Editing a nanobody against a GFA family protein

The target is a GFA family protein from Pseudomonadota, possibly one domain of it: MRYMGGCHCGNIEIEIDGELTAALSCNCSICSKKGALLWAVPHDRLKVRAVEEPARYLFNNHVIVHRFCAKCGMHPYGEDAAEQPGRSAYVNIRCLEEVDLASVPRVEFDGRSIL

The starting nanobody, numbered sequentially like the target, is the first baseline: EVQLVESGGGLVQAGESLRLSCAASGSIDEYAIGGWYRQPPGKQREGVAAILYTGSAYYAESVKGRFAISKANAKNTVYLQMNSLRPEDTAVYYCKVDDTGPDYWGQGTQVTVSS

The two are predicted to dock like this:
Amino acid sequence: MRYMGGCHCGNIEIEIDGELTAALSCNCSICSKKGALLWAVPHDRLKVRAVEEPARYLFNNHVIVHRFCAKCGMHPYGEDAAEQPGRSAYVNIRCLEEVDLASVPRVEFDGRSIL
Amino acid sequence: EVQLVESGGGLVQAGESLRLSCAASGSIDEYAIGGWYRQPPGKQREGVAAILYTGSAYYAESVKGRFAISKANAKNTVYLQMNSLRPEDTAVYYCKVDDTGPDYWGQGTQVTVSS
């Protein structure tokens, strides 16, 4: 199934091909502040188009790049920093069109203990 | 109902390696997160490593570069390769599977590293 989304101002558009059956709820310090519900997908399933390149934030061990729109402040996705086989993207499903968030089951990820 | 069984623990000397296995019986969601935790003597349980269904792996700083988490989906099994073991790695190691339903924990396997 194909999903479309992006930031609020239209700068960042995302397209994901996959089946959204669960979302990750991470308890790490940045995820607890932004309230993201993350859909982990193989990175090649995510297409990003932007007028201005999405801004980057890395913290702690610099393993995950958090991507956001510098114009409107929304965080549509993140990605593993290392470009290796098995690289993941982390789609913020709050930024997807036509997703009933209440209907998506959640898997707790203990990022505080491991990231 | 899912049961997790750890194996591969034991007594080794510092600098040696061990490989822990965690075999799951029953049905696990394809989005489940595999993880390893440990409880050192007299201390609280702490996170060691996690692996997402996408193959992305994450590690606590104290084990990064020495431990490697992996999985074999066909065998419904999560592994922890522990290299360059140190006395401070002595602990009971627990497998955990985070699912959209209840979390599942193994019974634990003892790892003892002597100097």
């Amino acid at each position: 199934m194909r999903y479309m989304g992006g930031c609020h101002c239209g700068n960042i558009e995302i397209e994901i091909d996959g089946e959204l059956t669960a979302a990750l709820s991470c308890n790490c310090s940045i995820c607890s502040k932004k309230g993201a519900l993350l859909w982990a997908v193989p990175h090649d399933r995510l297409k990003v188009r932007a007028v201005e390149e999405p801004a980057r934030y890395l913290f702690n061990n610099h393993v995950i790049v958090h991507r956001f729109c510098a114009k409107c402040g929304m965080h549509p996705y993140g990605e593993d920093a290392a470009e290796q086989p098995g690289r993941s993207a982390y789609v913020n499903i709050r930024c997807l069109e036509e997703v009933d968030l209440a209907s998506v089951p959640r898997v707790e990820f203990d990022g505080r203990s491991i990231l | 109902e899912v049961q997790l069984v750890e194996s591969g623990g034991g007594l080794v000397q510092a600098g040696e390696s061990l490989r822990l296995s965690c075999a799951a019986s029953g049905s696990i969601d394809e989005y489940a997160i595999g993880g390893w935790y440990r409880q050192p003597p007299g201390k609280q349980r702490e996170g060691v490593a996690a692996i997402l269904y996408t193959g992305s792996a994450y590690y606590a700083e104290s084990v990064k570069g020495r431990f490697a988490i992996s999985k074999a989906n066909a065998k419904n099994t999560v592994y922890l390769q522990m290299n360059s073991l140190r006395p401070e790695d002595t602990a009971v190691y627990y497998c955990k599977v985070d699912d959209t339903g209840p979390d599942y924990w193994g019974q634990g396997t003892q790892v003892t590293v002597s100097s």

All structures and effects on binding here are a model's predictions, not measured results.

Up, down or flat: binding after A50→K and T100→M?

Prediction: down. In the baseline, A50 in CDR2 rests against target I114, and T100 in CDR3 against target P105 and V107. Both replacements are longer, and lysine brings charge to a nonpolar contact. Either may fit poorly, but the model cannot place this binder reliably.

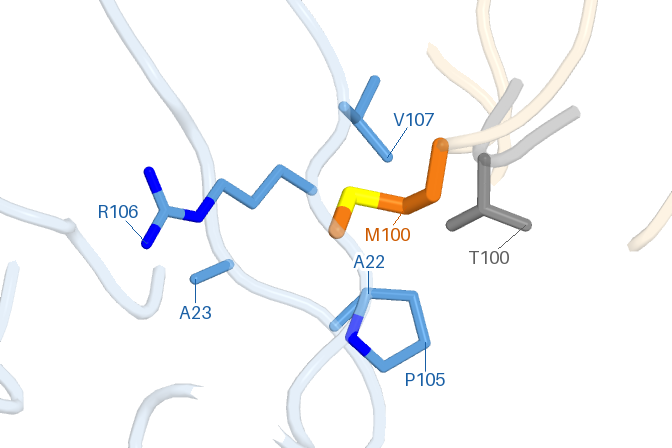
T100→M overlaid on the baseline pose near target P105 and V107, with the old side chain gray, the new orange and target residues blue. In every panel, a dashed line is a polar contact in that particular model; only those that persist from model to model count as bonds in the text.

Which way does binding move with I33→K and Y58→L?

Prediction: sharply downward. I33 in CDR1 sits against target L24, V107 and F109. Y58 in CDR2 meets target V63, I64 and L115 and hydrogen-bonds to D80 and Y90. No dependable pose emerges; plausibly, lysine is unwelcome among greasy residues, or leucine cannot replace the ring.

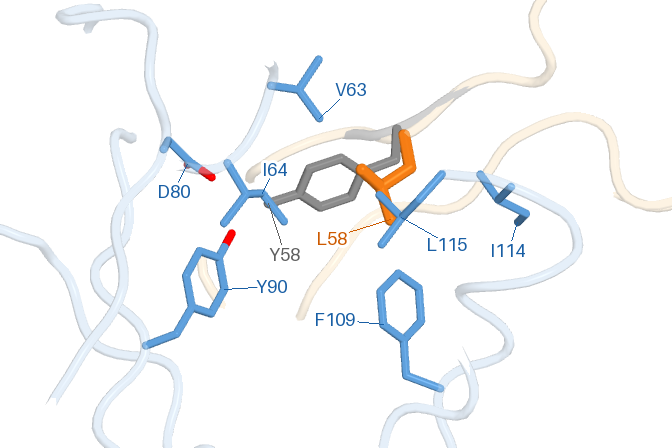
Y58→L overlaid on the baseline pose near target V63, I64, D80 and Y90.

What do I33→S and A50→S do to the strength of the complex?

Prediction: they weaken it. Small, polar serines replace the residues touching target L24, V107, F109 and I114. Lost hydrophobic contact is a likely cause, though the pose is too uncertain to confirm it.

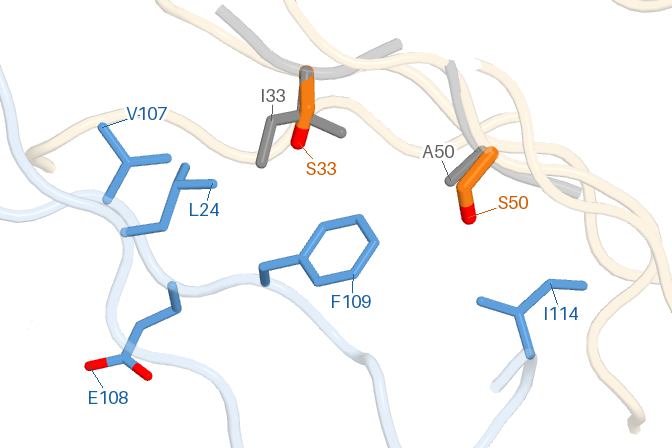
I33→S and A50→S near target L24, V107, F109 and I114.

Is the nanobody a worse binder than the baseline after Y31→A, L52→Q and Y58→T?

Prediction: yes, far worse. Y31 in CDR1 hydrogen-bonds to target T21 and the E19 backbone and lies against A22, while L52 in CDR2 touches target Y90. Removing both tyrosine rings and making position 52 polar probably sacrifices too much packing. The design has no reliable pose.

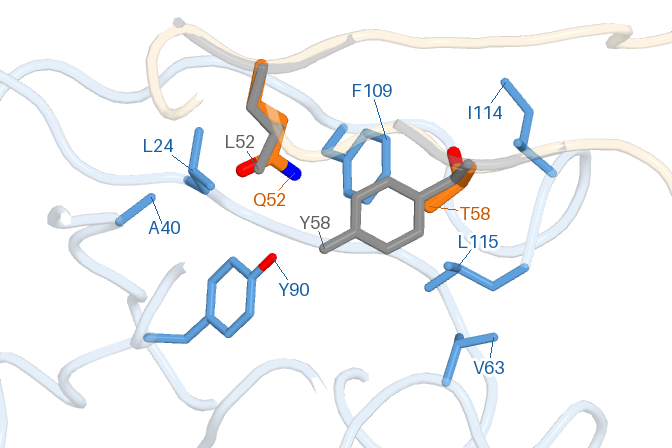
Y58→T and L52→Q overlaid on the baseline pose near target L24, V63, Y90 and L115.

How does the design with Y53→E, S56→D and Y59→V, all in CDR2, stack up against the baseline?

Prediction: behind it. Y53 packs against target A40 and hydrogen-bonds to its backbone. S56 bonds to target D80, S88 and the G86 backbone, while Y59 only grazes target I114. An aspartate beside target D80 could be repelled, but with the binder's placement uncertain, that remains a guess.

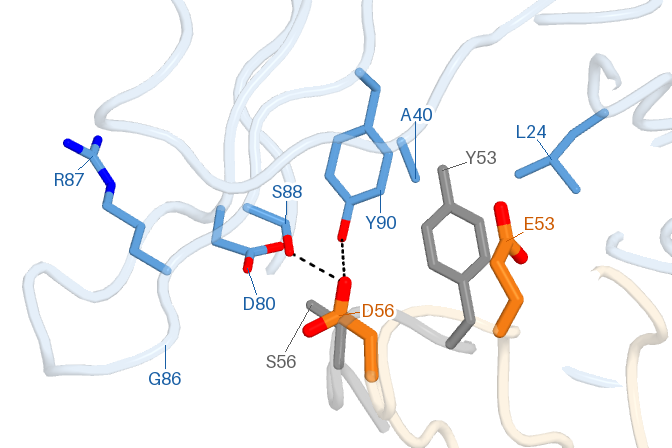
S56→D and Y53→E near target A40, D80, G86 and S88.

Up, down or flat: binding after Y31→H, I33→V and Y58→H?

Prediction: flat. H31 keeps the bond to target T21, V33 retains only target F109, and H58 holds target I64, L115 and Y90 but loses V63 and D80. S56 trades target G86 and S88 for Y90. These smaller side chains seem to preserve enough of the original chemistry. The baseline stays.

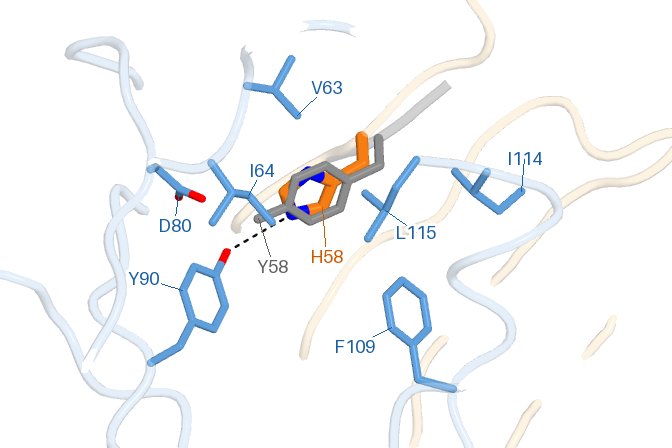
Y58→H near target I64, D80, Y90 and L115.

In which direction do Y53→K and the CDR3 edits D98→S and T100→S shift binding?

Prediction: no real shift. K53 lets go of target A40, S100 keeps target P105 but loses V107, and position 98 remains marginal. Y31 loses its hydrogen bonds, but A32 gains target V107 and L52 gains target F109, which may compensate. The baseline stays.

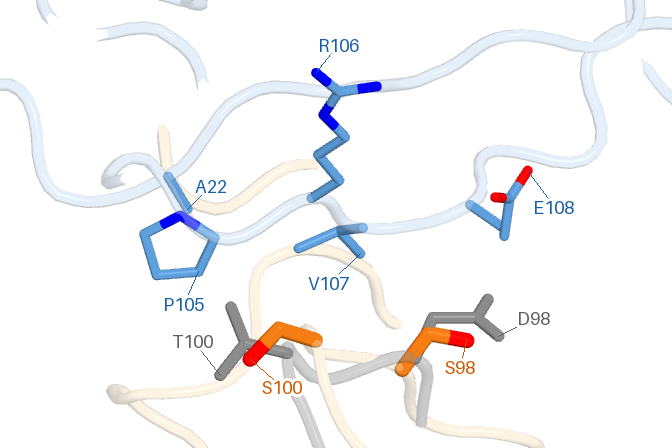
T100→S and D98→S near target P105, V107 and E108.

What happens to the strength of the complex with Y31→K and T100→W?

Prediction: it weakens greatly. A flexible cation replaces the ring at target T21 and A22, and a bulky indole replaces the threonine at target P105 and V107. Either could disrupt the fit, and there is no trustworthy pose to tell them apart.

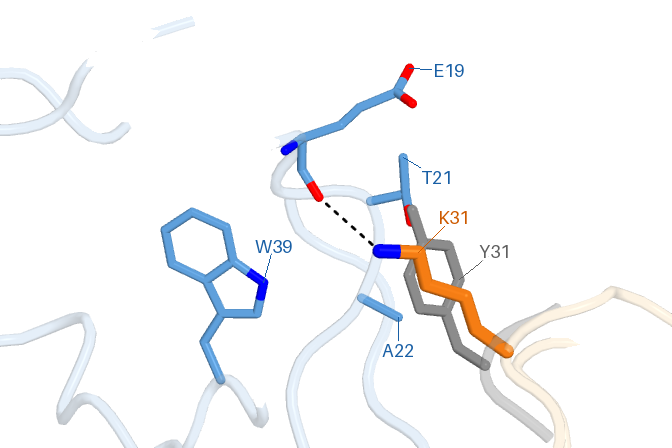
Y31→K near target E19, T21 and A22.

Does I33→R alone make a worse binder than the baseline?

Prediction: yes, much worse. The model no longer settles on a pose. The hydrophobic patch of target L24, V107 and F109 apparently rejects a long, charged side chain, consistent with the lysine and serine designs faring poorly while valine is tolerated.

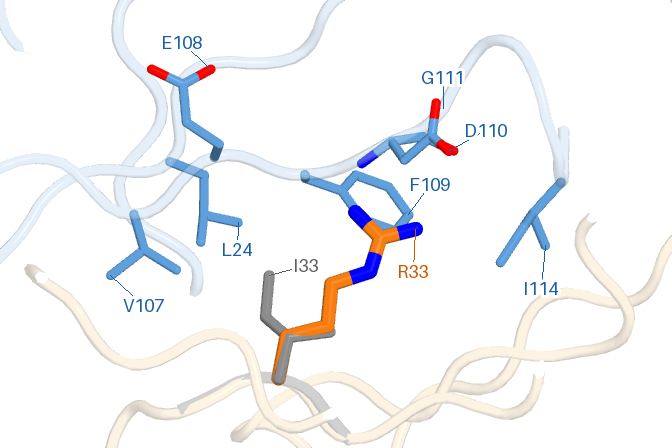
I33→R overlaid on the baseline pose near target L24, V107 and F109.

Where does the design with I33→V, Y53→H and Y58→F stand against the baseline?

Prediction: ahead of it. V33 touches only target F109, and H53 preserves the packing and backbone bond at target A40. F58 still meets target V63, I64 and L115 without tyrosine's bonds to D80 and Y90, so that hydroxyl appears dispensable. The contacts do not explain the gain. All three edits enter the baseline.

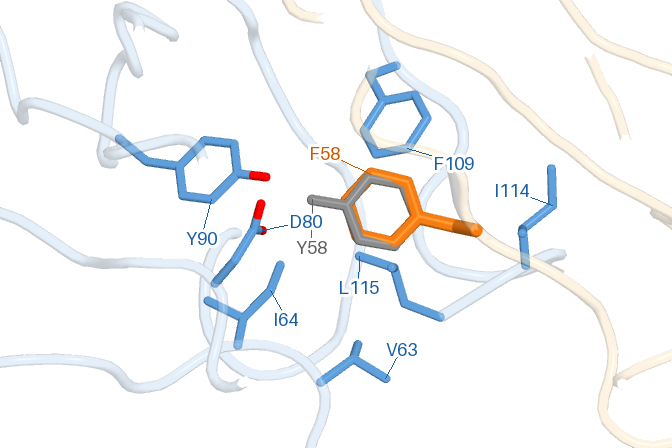
Y58→F near target V63, I64, D80, Y90 and L115.

Up, down or flat: binding after Y31→D?

Prediction: up. In this baseline, Y31 only packs against target T21 and A22. Aspartate keeps A22 and hydrogen-bonds to T21. V33 also regains target V107, and L52 and F58 reach target F109 as A50 leaves it. The short polar side chain may let the binder seat better, and it carries forward.

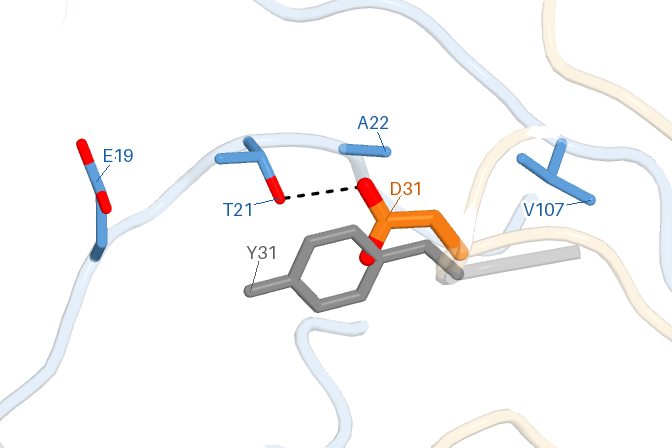
Y31→D near target T21 and A22.

Which way does D99→I, in CDR3, move binding?

Prediction: downward. Isoleucine, like aspartate, only brushes target R106 and V107. F58 gains target I114 but loses F109, and V33 loses target V107. The edit probably adds greasy surface without burying it, and may forfeit a loose attraction to target R106.

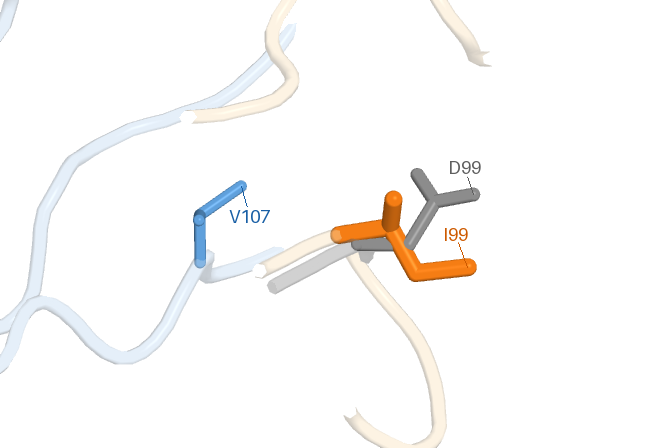
D99→I near target V107.

What do A32→M in CDR1 and D98→Y do to the strength of the complex?

Prediction: they weaken it greatly. M32 loses alanine's faint contact with target V107. Y98 leaves target E108 for F109 and D110. A50 gains target F109, but L52 and F58 lose it, and V33 loses target V107, suggesting that the added bulk displaces useful packing.

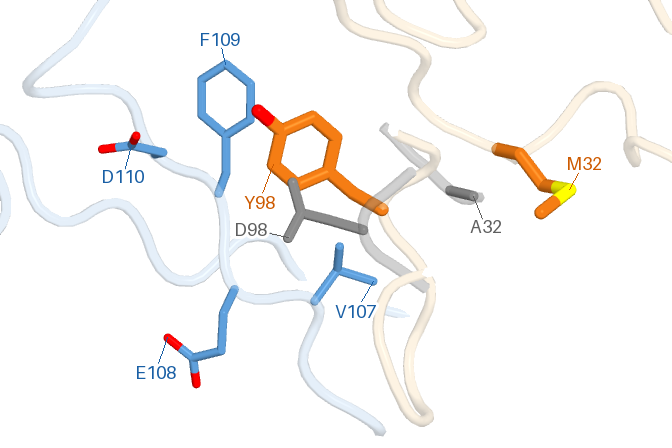
D98→Y and A32→M near target V107, E108, F109 and D110.

Is binding worse than the baseline's after S56→T, F58→L and D98→Y?

Prediction: yes, it is worse. T56 keeps target D80 and swaps S88 for Y90. L58 retains target F109 but loses V63, I64 and L115, and Y98 again meets target F109 and D110. Framework Y37 switches its bond from target D110 to S113. Thinner packing at 58 or crowding at 98 could be responsible.

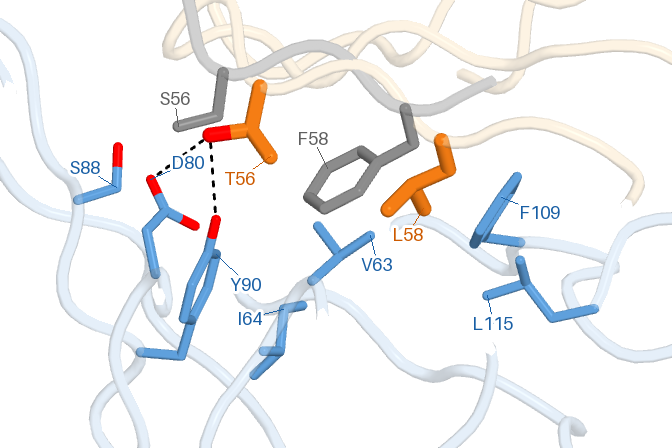
F58→L and S56→T near target V63, I64, D80, Y90 and F109.

How does the design with T54→K, Y59→G and D99→N compare with the baseline?

Prediction: it falls behind. T54 in CDR2 fits against target A40 and V41 and hydrogen-bonds to S88, whereas lysine only skims A40. Neighboring H53 also loses target A40, and L52 loses target Y90. Positions 59 and 99 remain peripheral, so lysine is the likeliest cause, though it is not tested alone.

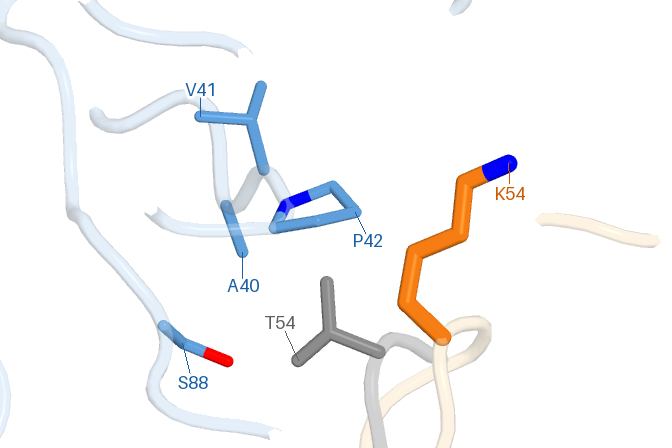
T54→K near target A40, V41 and S88.

Up, down or flat: binding after A57→T in CDR2 and P102→G in CDR3?

Prediction: up. Neither position steadily touches the target before or after. F58 gains target I114, while V33 and T100 lose target V107. These contacts leave the gain unexplained, though altered loop shape or flexibility could contribute. Both edits join the baseline.

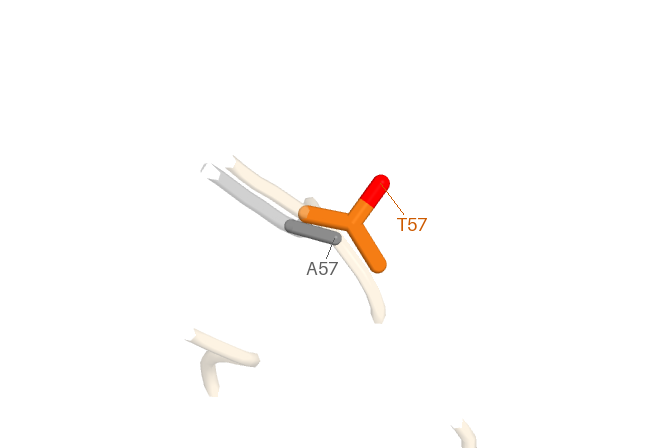
A57→T, with no target residue close enough to draw.

In which direction does binding go with F58→M and the CDR3 edits G101→R and D103→T?

Prediction: upward. Flexible, nonpolar M58 keeps target F109, I114 and L115 but releases V63 and I64. Positions 101 and 103 still make no steady contact. D31 adds packing with target T21, and S56 exchanges target S88 for Y90 and a backbone bond to G86. No single edit can be credited, and all three are kept.

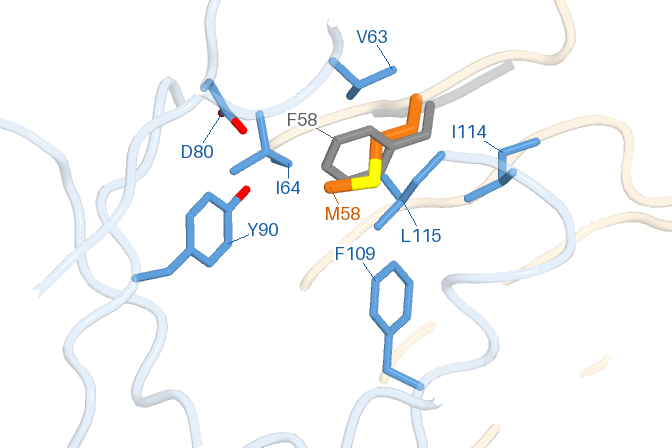
F58→M near target F109, I114 and L115.

This design is the best overall, with a confidently modelled interface and far better predicted binding than the start: EVQLVESGGGLVQAGESLRLSCAASGSIDEDAVGGWYRQPPGKQREGVAAILHTGSTMYAESVKGRFAISKANAKNTVYLQMNSLRPEDTAVYYCKVDDTRGTYWGQGTQVTVSS

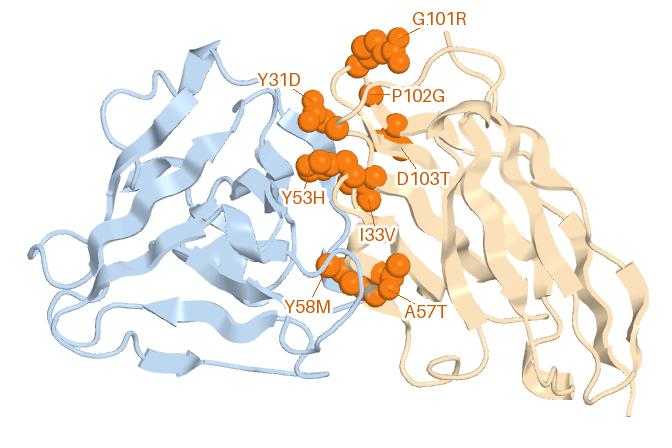
The final complex, with the target pale blue, the binder pale orange and changed side chains as orange spheres.

Against this target, the predictions favor nonpolar cover for F109 and its neighbors: valine or isoleucine at binder position 33, leucine at 52, and methionine or an aromatic ring at 58. Designs with leucine or threonine at 58 fare poorly, though always alongside other edits.

Around that core, they favor compact hydrogen-bonding residues on the binder: D31 at target T21, H53 and T54 at target A40 and S88, and S56 at target D80, Y90 and G86. In the final model, binder Y37 also bonds to target D110, and binder T57 to target Q84.

The clearest things to avoid are arginine at binder position 33 and isoleucine at 99, each unfavorable alone. Combined edits also suggest avoiding lysine at 31, 33, 50 and 54, aspartate at 56, and bulky side chains at 32, 98 and 100.